# Fitting a minibinder to a pyridoxamine 5'-phosphate oxidase family protein

A methionine at the start of a short helix is the landmark of this site, with leucines and an isoleucine following it and loops lying alongside. The target is a pyridoxamine 5'-phosphate oxidase family protein from Actinomycetes, and the binder is a 73-residue, three-helix miniprotein.

Target sequence: MSDQQGTAEVLSVSAAWALLREEAVGRVCVVVDGQPEIFPVNFLVDHGSIVFRTAEGTKLNASIGRPVAFEVVSYDLSNGEAWSVVLKGMAREVVRMHELIDTLQLPLFPWHAAPKPQVVRIEPTVISGRRFHAVAHDGSAVPAPRRSAHE

Starting binder: SEKFDKFMARMAELQAKAKSKIKNGELSLREALREFFAELKEAGEGVEADQEIKKKFLKSLSAFIKEAQRIAQ

All structures here are predicted, and every binding outcome is computed from them rather than measured.

The methionine, target M97, initially meets binder F7, V47 and F57. Binder A49, in the loop before helix 3, makes a backbone hydrogen bond with target V95. Each trial places substitutions in the best binder so far, called the reference.

## Trial 1: K54->L and S62->E

In binder helix 3, K54 forms a salt bridge with target E93 and a hydrogen bond to the V94 backbone, while S62 grazes target H112. The variant has higher predicted affinity and becomes the reference. L54 packs against target P117 and Q118, and E62 against W111. Nonpolar packing may be worth more here than an exposed salt bridge, but the credit cannot be divided between the substitutions.

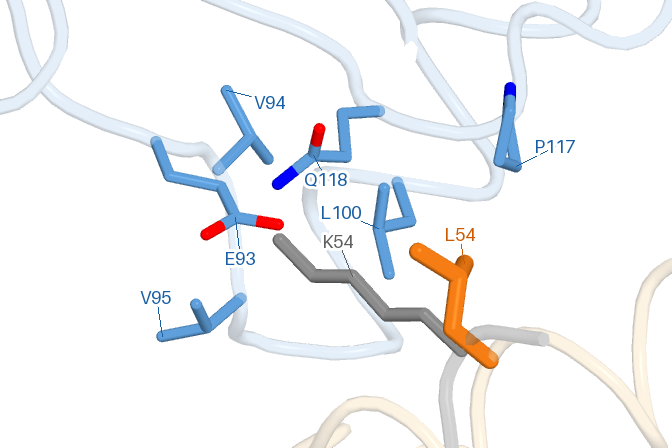
K54->L near target E93, P117 and Q118, with the old side chain gray, the new one orange and target residues blue. Each close-up shows one of several predicted models, with close polar atoms joined by dashes; the text counts only contacts that most of the models share.

## Trial 2: L54->F

Binder L54 rests on target P117 and Q118. With phenylalanine there, predicted binding deteriorates, so leucine stays. The ring reaches target L100 and V119 but leaves Q118, and binder L58 loses P117. The extra bulk probably disturbs neighboring packing.

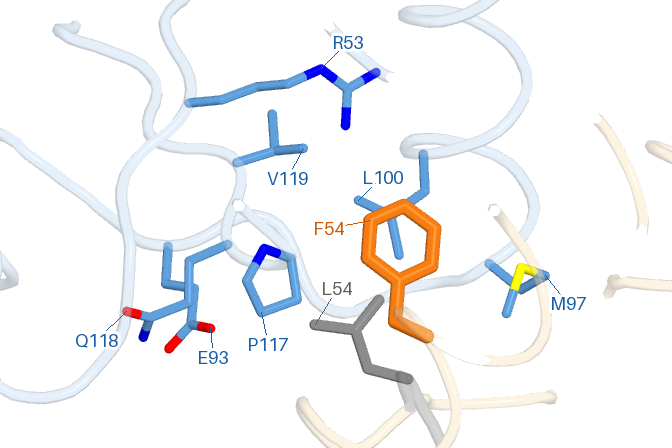
L54->F beside target L100, P117, Q118 and V119.

## Trial 3: L40->V and F57->Q

Binder L40, in helix 2, touches target I101; F57, in helix 3, covers target M97 and L104. Once both are replaced, the binder is predicted to be far weaker, and the pair is dropped. No reliable complex emerges. Shortening one hydrophobic side chain and making the other polar plausibly strips cover from the target helix.

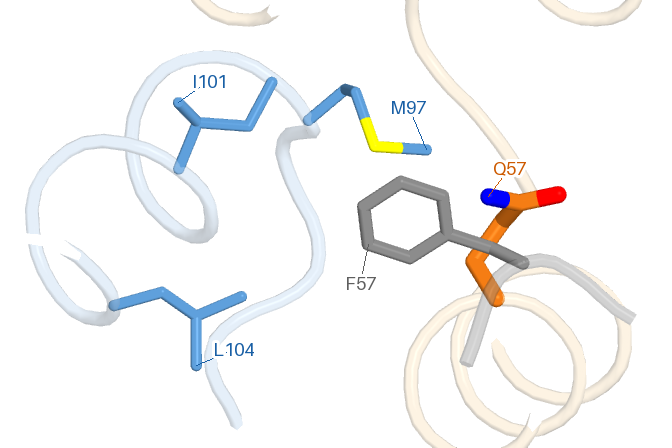
F57->Q by target M97, I101 and L104.

## Trial 4: E48->D

Binder loop residue E48 lies against target R96. In the model, aspartate moves binding neither up nor down appreciably, and the reference stands. D48 keeps the charge but only brushes target V95 and R96, suggesting that the longer side chain's packing contributes little.

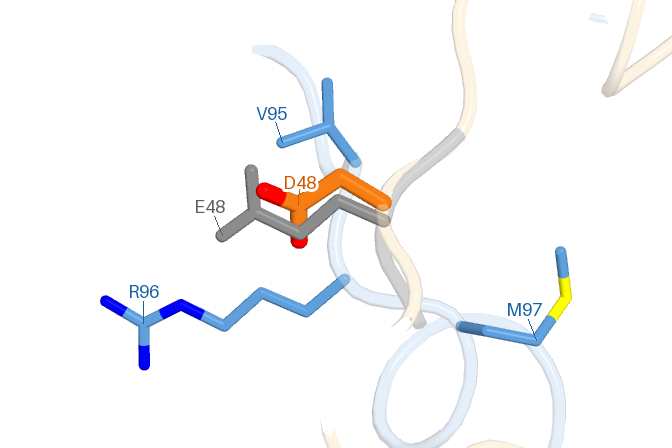
E48->D next to target V95 and R96.

## Trial 5: L40->Y, K41->N, E48->V and L58->V

Binder L40 contacts target I101, K41 forms a salt bridge with D102, E48 meets R96, and L58 meets P117. With these substitutions, the binder is expected to bind far less tightly, and none is kept. Its placement becomes uncertain. Lost charge pairing and a crowding tyrosine are possible causes, neither tested alone.

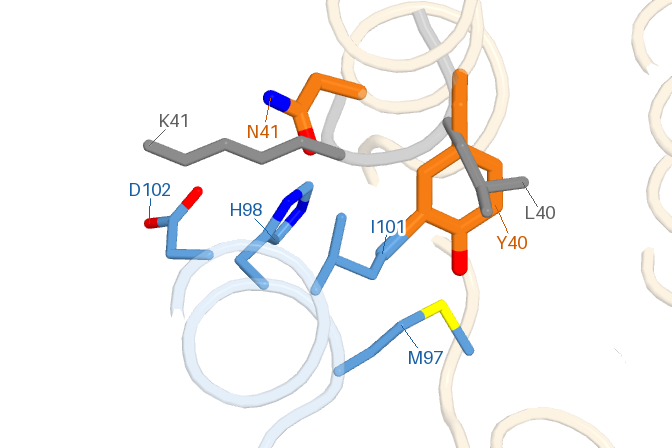
K41->N and L40->Y near target H98, I101 and D102.

## Trial 6: Q51->H

Early in binder helix 3, Q51 barely reaches target E56 and Q118. In the histidine variant, the predicted hold on the target is essentially unchanged, so glutamine remains. H51 hydrogen-bonds to target E56, E93 and Q118. Such bonds may only repay the cost of displacing water from polar groups.

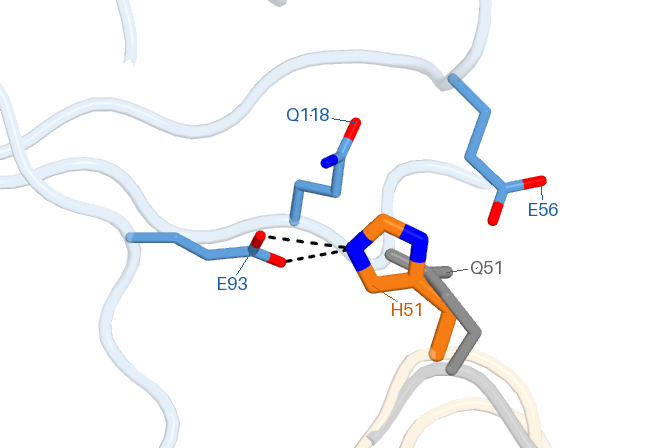
Q51->H among target E56, E93 and Q118.

## Trial 7: F37->I, A49->V, L58->F and L61->E

Binder F37 packs on target Q105, A49 pairs with the V95 backbone, L58 touches P117, and L61 skims L104 and W111. This variant has lower computed affinity and is set aside. V49 and F58 add contacts, but E61 drifts toward target P107 and H112, and binder I65 loses target W111. A charge at a nonpolar edge may offset the added packing.

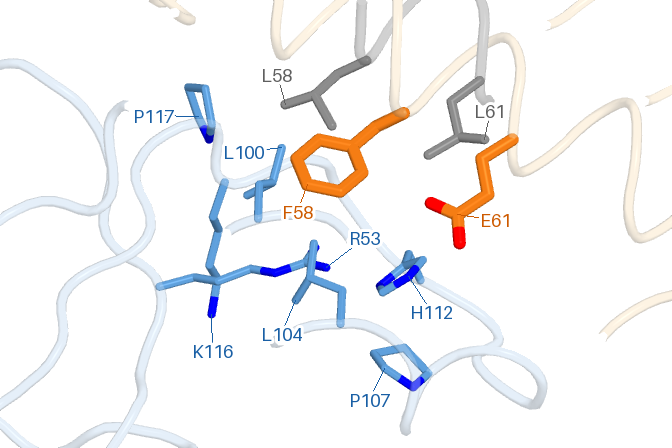
L58->F and L61->E near target R53, L104, H112 and P117.

## Trial 8: G44->L and E48->I

Binder G44, late in helix 2, lies just against target M97 and H98, and E48 contacts R96. Predicted binding deteriorates sharply, leaving the reference in place. The model finds no convincing pose. Glycine may allow a close approach that leucine blocks, although isoleucine could also upset the loop.

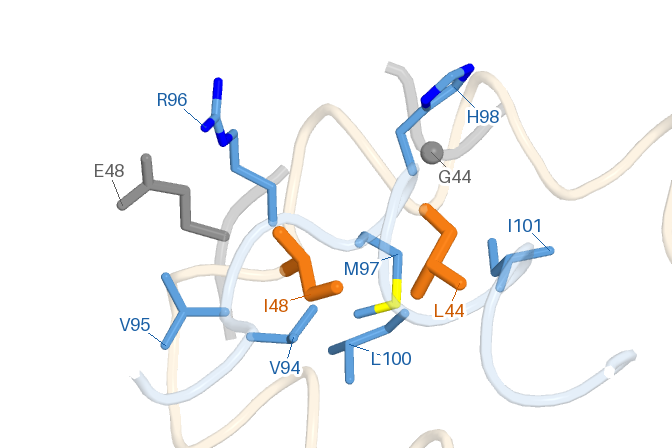
E48->I and G44->L, laid onto the earlier design's pose, near target R96, M97 and H98.

## Trial 9: F37->Y, G44->H, A49->Y and F57->V

Binder F37 meets target Q105, G44 borders M97 and H98, A49 bonds to V95, and F57 covers M97 and L104. Once these are changed, the modelled binder is much weaker and is discarded. No dependable arrangement is found. Crowding at 44 or a cavity at 57 could be responsible, but the group hides individual effects.

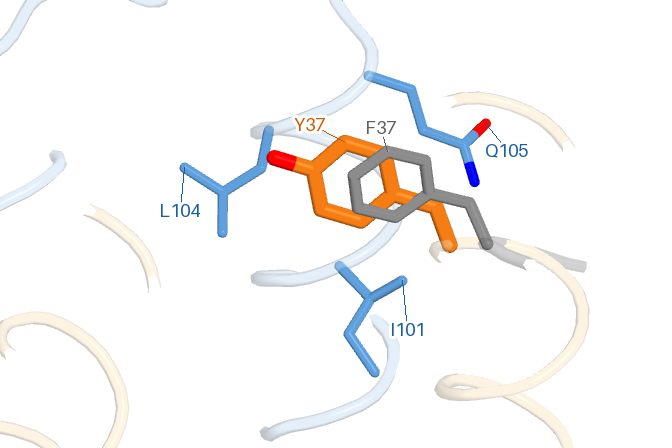
F37->Y beside target I101, L104 and Q105.

## Trial 10: F37->S and F57->M

These binder phenylalanines lie on the target helix, F37 at Q105 and F57 at M97 and L104. According to the model, binding moves downward, so both rings stay. S37 makes only glancing contacts, and M57 keeps target M97 but loses L104. Methionine, though hydrophobic, may not replace the ring's broad face.

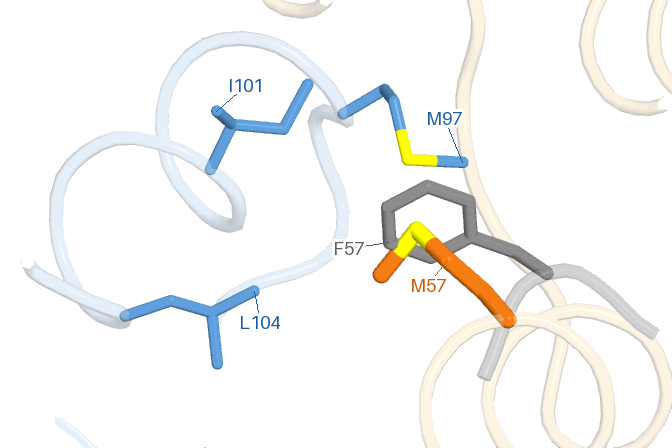
F57->M by target M97, I101 and L104.

## Trial 11: F57->R

Binder F57 spans target M97 and L104. With arginine, the binder is expected to bind far less tightly, and phenylalanine is retained. No trustworthy pose remains. This lone substitution shows that position 57 matters in itself, probably because the nonpolar patch needs broad cover and offers a buried charge no partner.

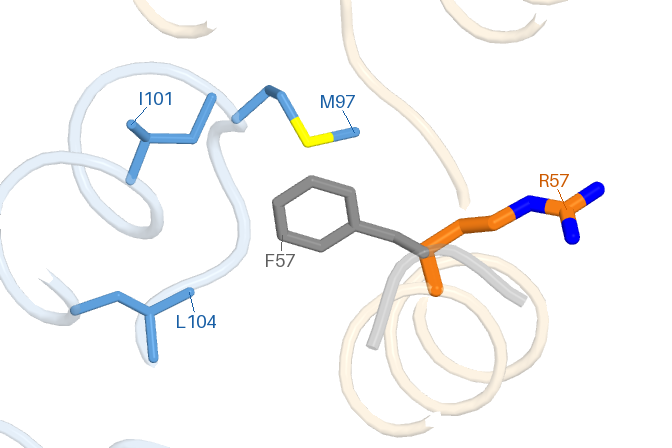
F57->R by target M97, I101 and L104.

## Trial 12: Q51->Y

Binder Q51 has only marginal contact with target E56 and Q118. In the tyrosine variant, the predicted hold is stronger, making it the reference. Y51 packs against target A55, E56, P117 and Q118 and hydrogen-bonds to the E56 backbone. Binder K55 also gains target P117. The larger ring seems to fill space that glutamine and histidine leave open.

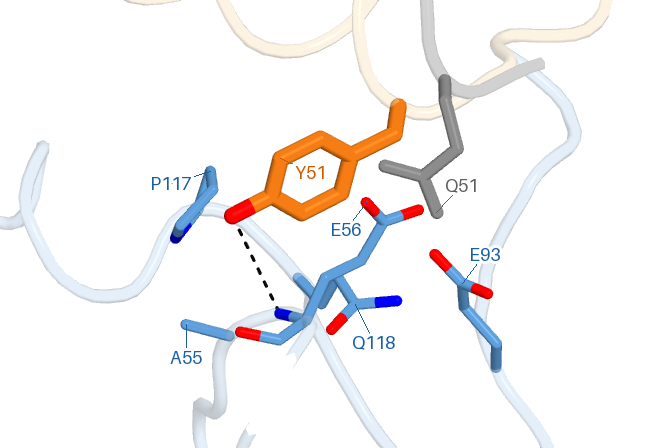
Q51->Y among target A55, E56, P117 and Q118.

## Trial 13: E35->Q, A49->Y, I53->G and L54->H

Binder E35 and I53 make no steady target contact; A49 bonds to target V95, and L54 now packs on L100, P117 and Q118. The variant's predicted affinity is far lower, and it is not adopted. Y49 spreads from target V95 to L100, but H54 trades leucine's packing for a hydrogen bond to the P117 backbone. That trade, or glycine destabilizing helix 3, may outweigh any gain.

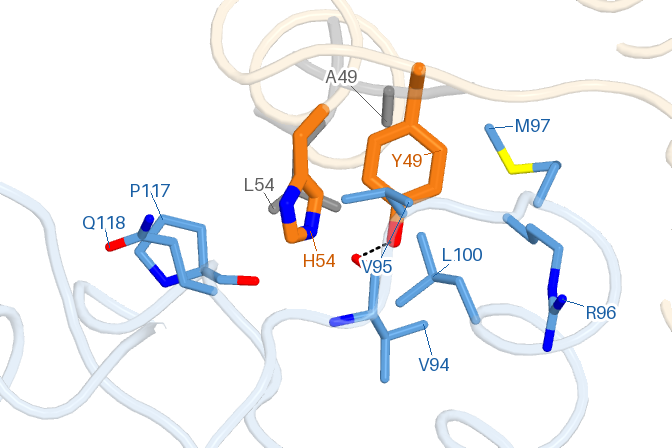
A49->Y and L54->H near target V95, M97, L100 and P117.

## Trial 14: A9->K, E48->D, A49->Y and I53->E

Binder A9 and I53 lack steady target contacts, E48 touches target R96, and A49 pairs with V95. Predicted binding improves, and all four substitutions enter the reference. Y49 keeps the backbone pairing, hydrogen-bonds to the target V94 backbone, and packs along V94 through M97 and on L100. D48 loosens its contact, and K9 and E53 make none. Tyrosine is the likeliest contributor, though it is not isolated; its earlier losses may reflect its companions.

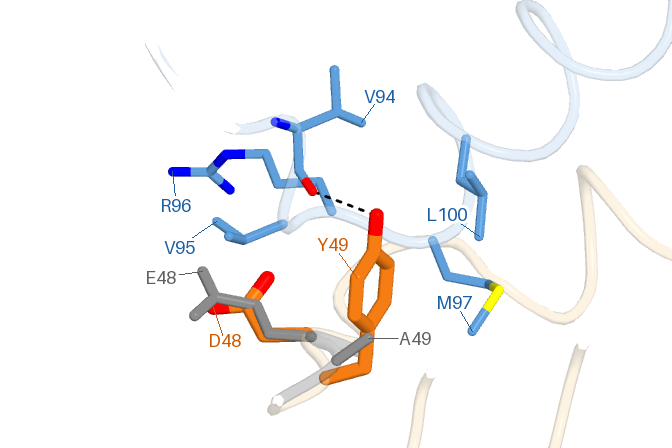
A49->Y and E48->D along target V94, V95, R96, M97 and L100.

## Trial 15: F4->W, F7->Y, E45->R and L54->M

In binder helix 1, F4 touches target M97 and F7 touches M97 and I101. Binder E45 grazes target H98, and L54 meets L100, P117 and Q118. Once substituted, the binder is predicted to be far weaker, so the reference holds. Y7 loses target I101, M54 loses Q118, and binder L58 loses target L104. Several small misfits may add up.

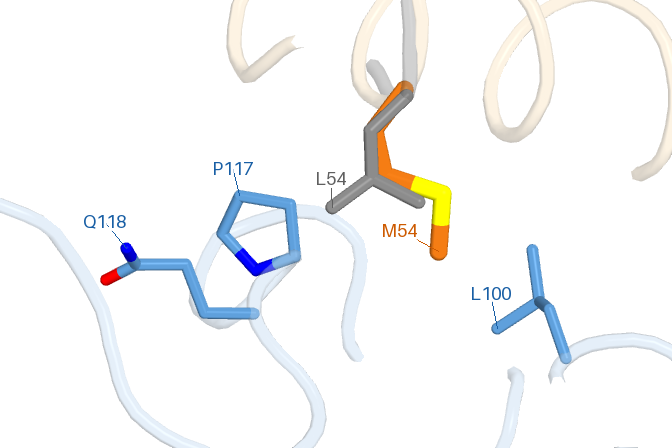
L54->M beside target L100, P117 and Q118.

## Trial 16: F37->L, Y49->R, L58->R and E62->D

Binder F37 contacts target Q105, Y49 the stretch around M97, L58 both L104 and P117, and E62 now H112. Modelled binding moves steeply downward, and nothing is carried forward. R49 gains a salt bridge with target E93 but gives up L100, while R58 approaches the positive target R53. Binder Y51 also loses its hydrogen bond. Repulsion and lost packing probably outweigh the new bridge.

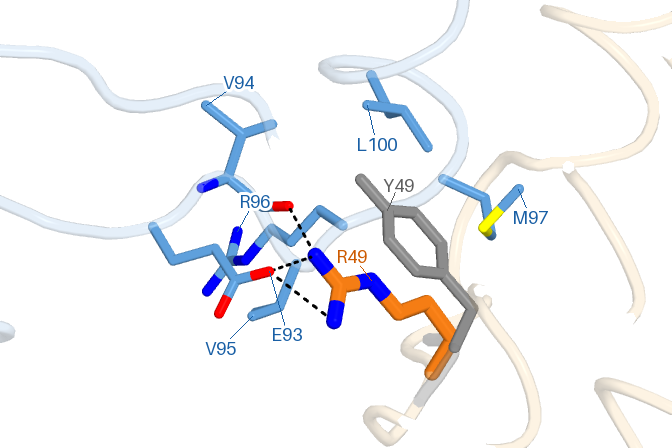
Y49->R near target E93, V95, M97 and L100.

## Trial 17: F7->W

Binder F7 packs on target M97 and I101. With tryptophan, the binder is expected to bind less tightly, so phenylalanine stays. W7 touches the same residues, and the contacts do not explain the loss.

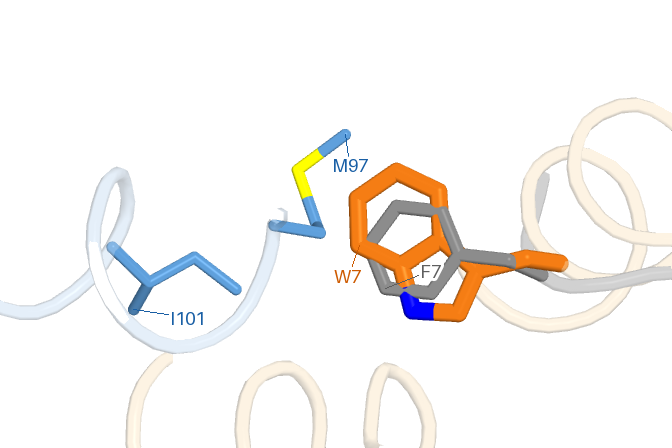
F7->W against target M97 and I101.

## The resulting design

The best design comes from trial 14 and carries A9->K, E48->D, A49->Y, Q51->Y, I53->E, K54->L and S62->E. Its predicted binding is far better than the starting binder's, with a confidently modelled interface.

Final binder: SEKFDKFMKRMAELQAKAKSKIKNGELSLREALREFFAELKEAGEGVDYDYEELKKFLKSLEAFIKEAQRIAQ

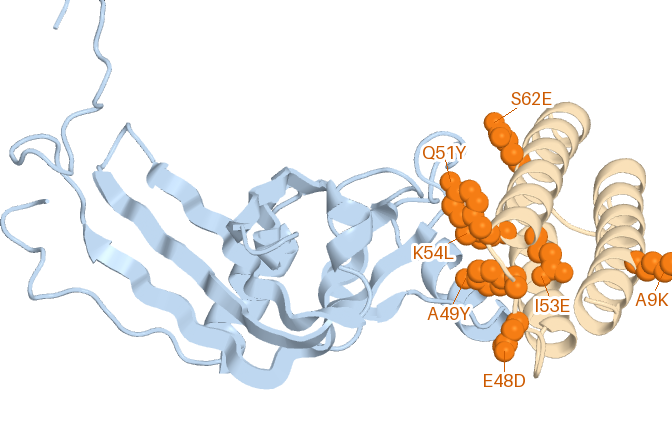
The whole final complex, with the target pale blue, the binder pale orange and side chains that differ from the start as orange spheres.

## What this target wants

The predictions favor close nonpolar cover of target M97, L100, I101 and L104, supplied by binder F4, F7, L40, F57 and L58. Single substitutions support phenylalanine over arginine at 57 and over tryptophan at 7. Near target P117 and Q118, they support leucine over phenylalanine at binder 54, and tyrosine at 51 for its combination of packing and hydrogen bonding.

The favored binder loop pairs V47 and Y49 with the backbone of target M97 and V95, and accepts either acidic residue at 48. Evidence for binder Y49, F37, G44 and the K41 salt bridge to target D102 comes only from grouped changes.

The same predictions argue against charge or reduced bulk at binder 57 and, more tentatively, against large residues at 44, glycine within helix 3 and positive charge near target R53. In these models, an added hydrogen bond or salt bridge is a poor exchange for well-fitted packing.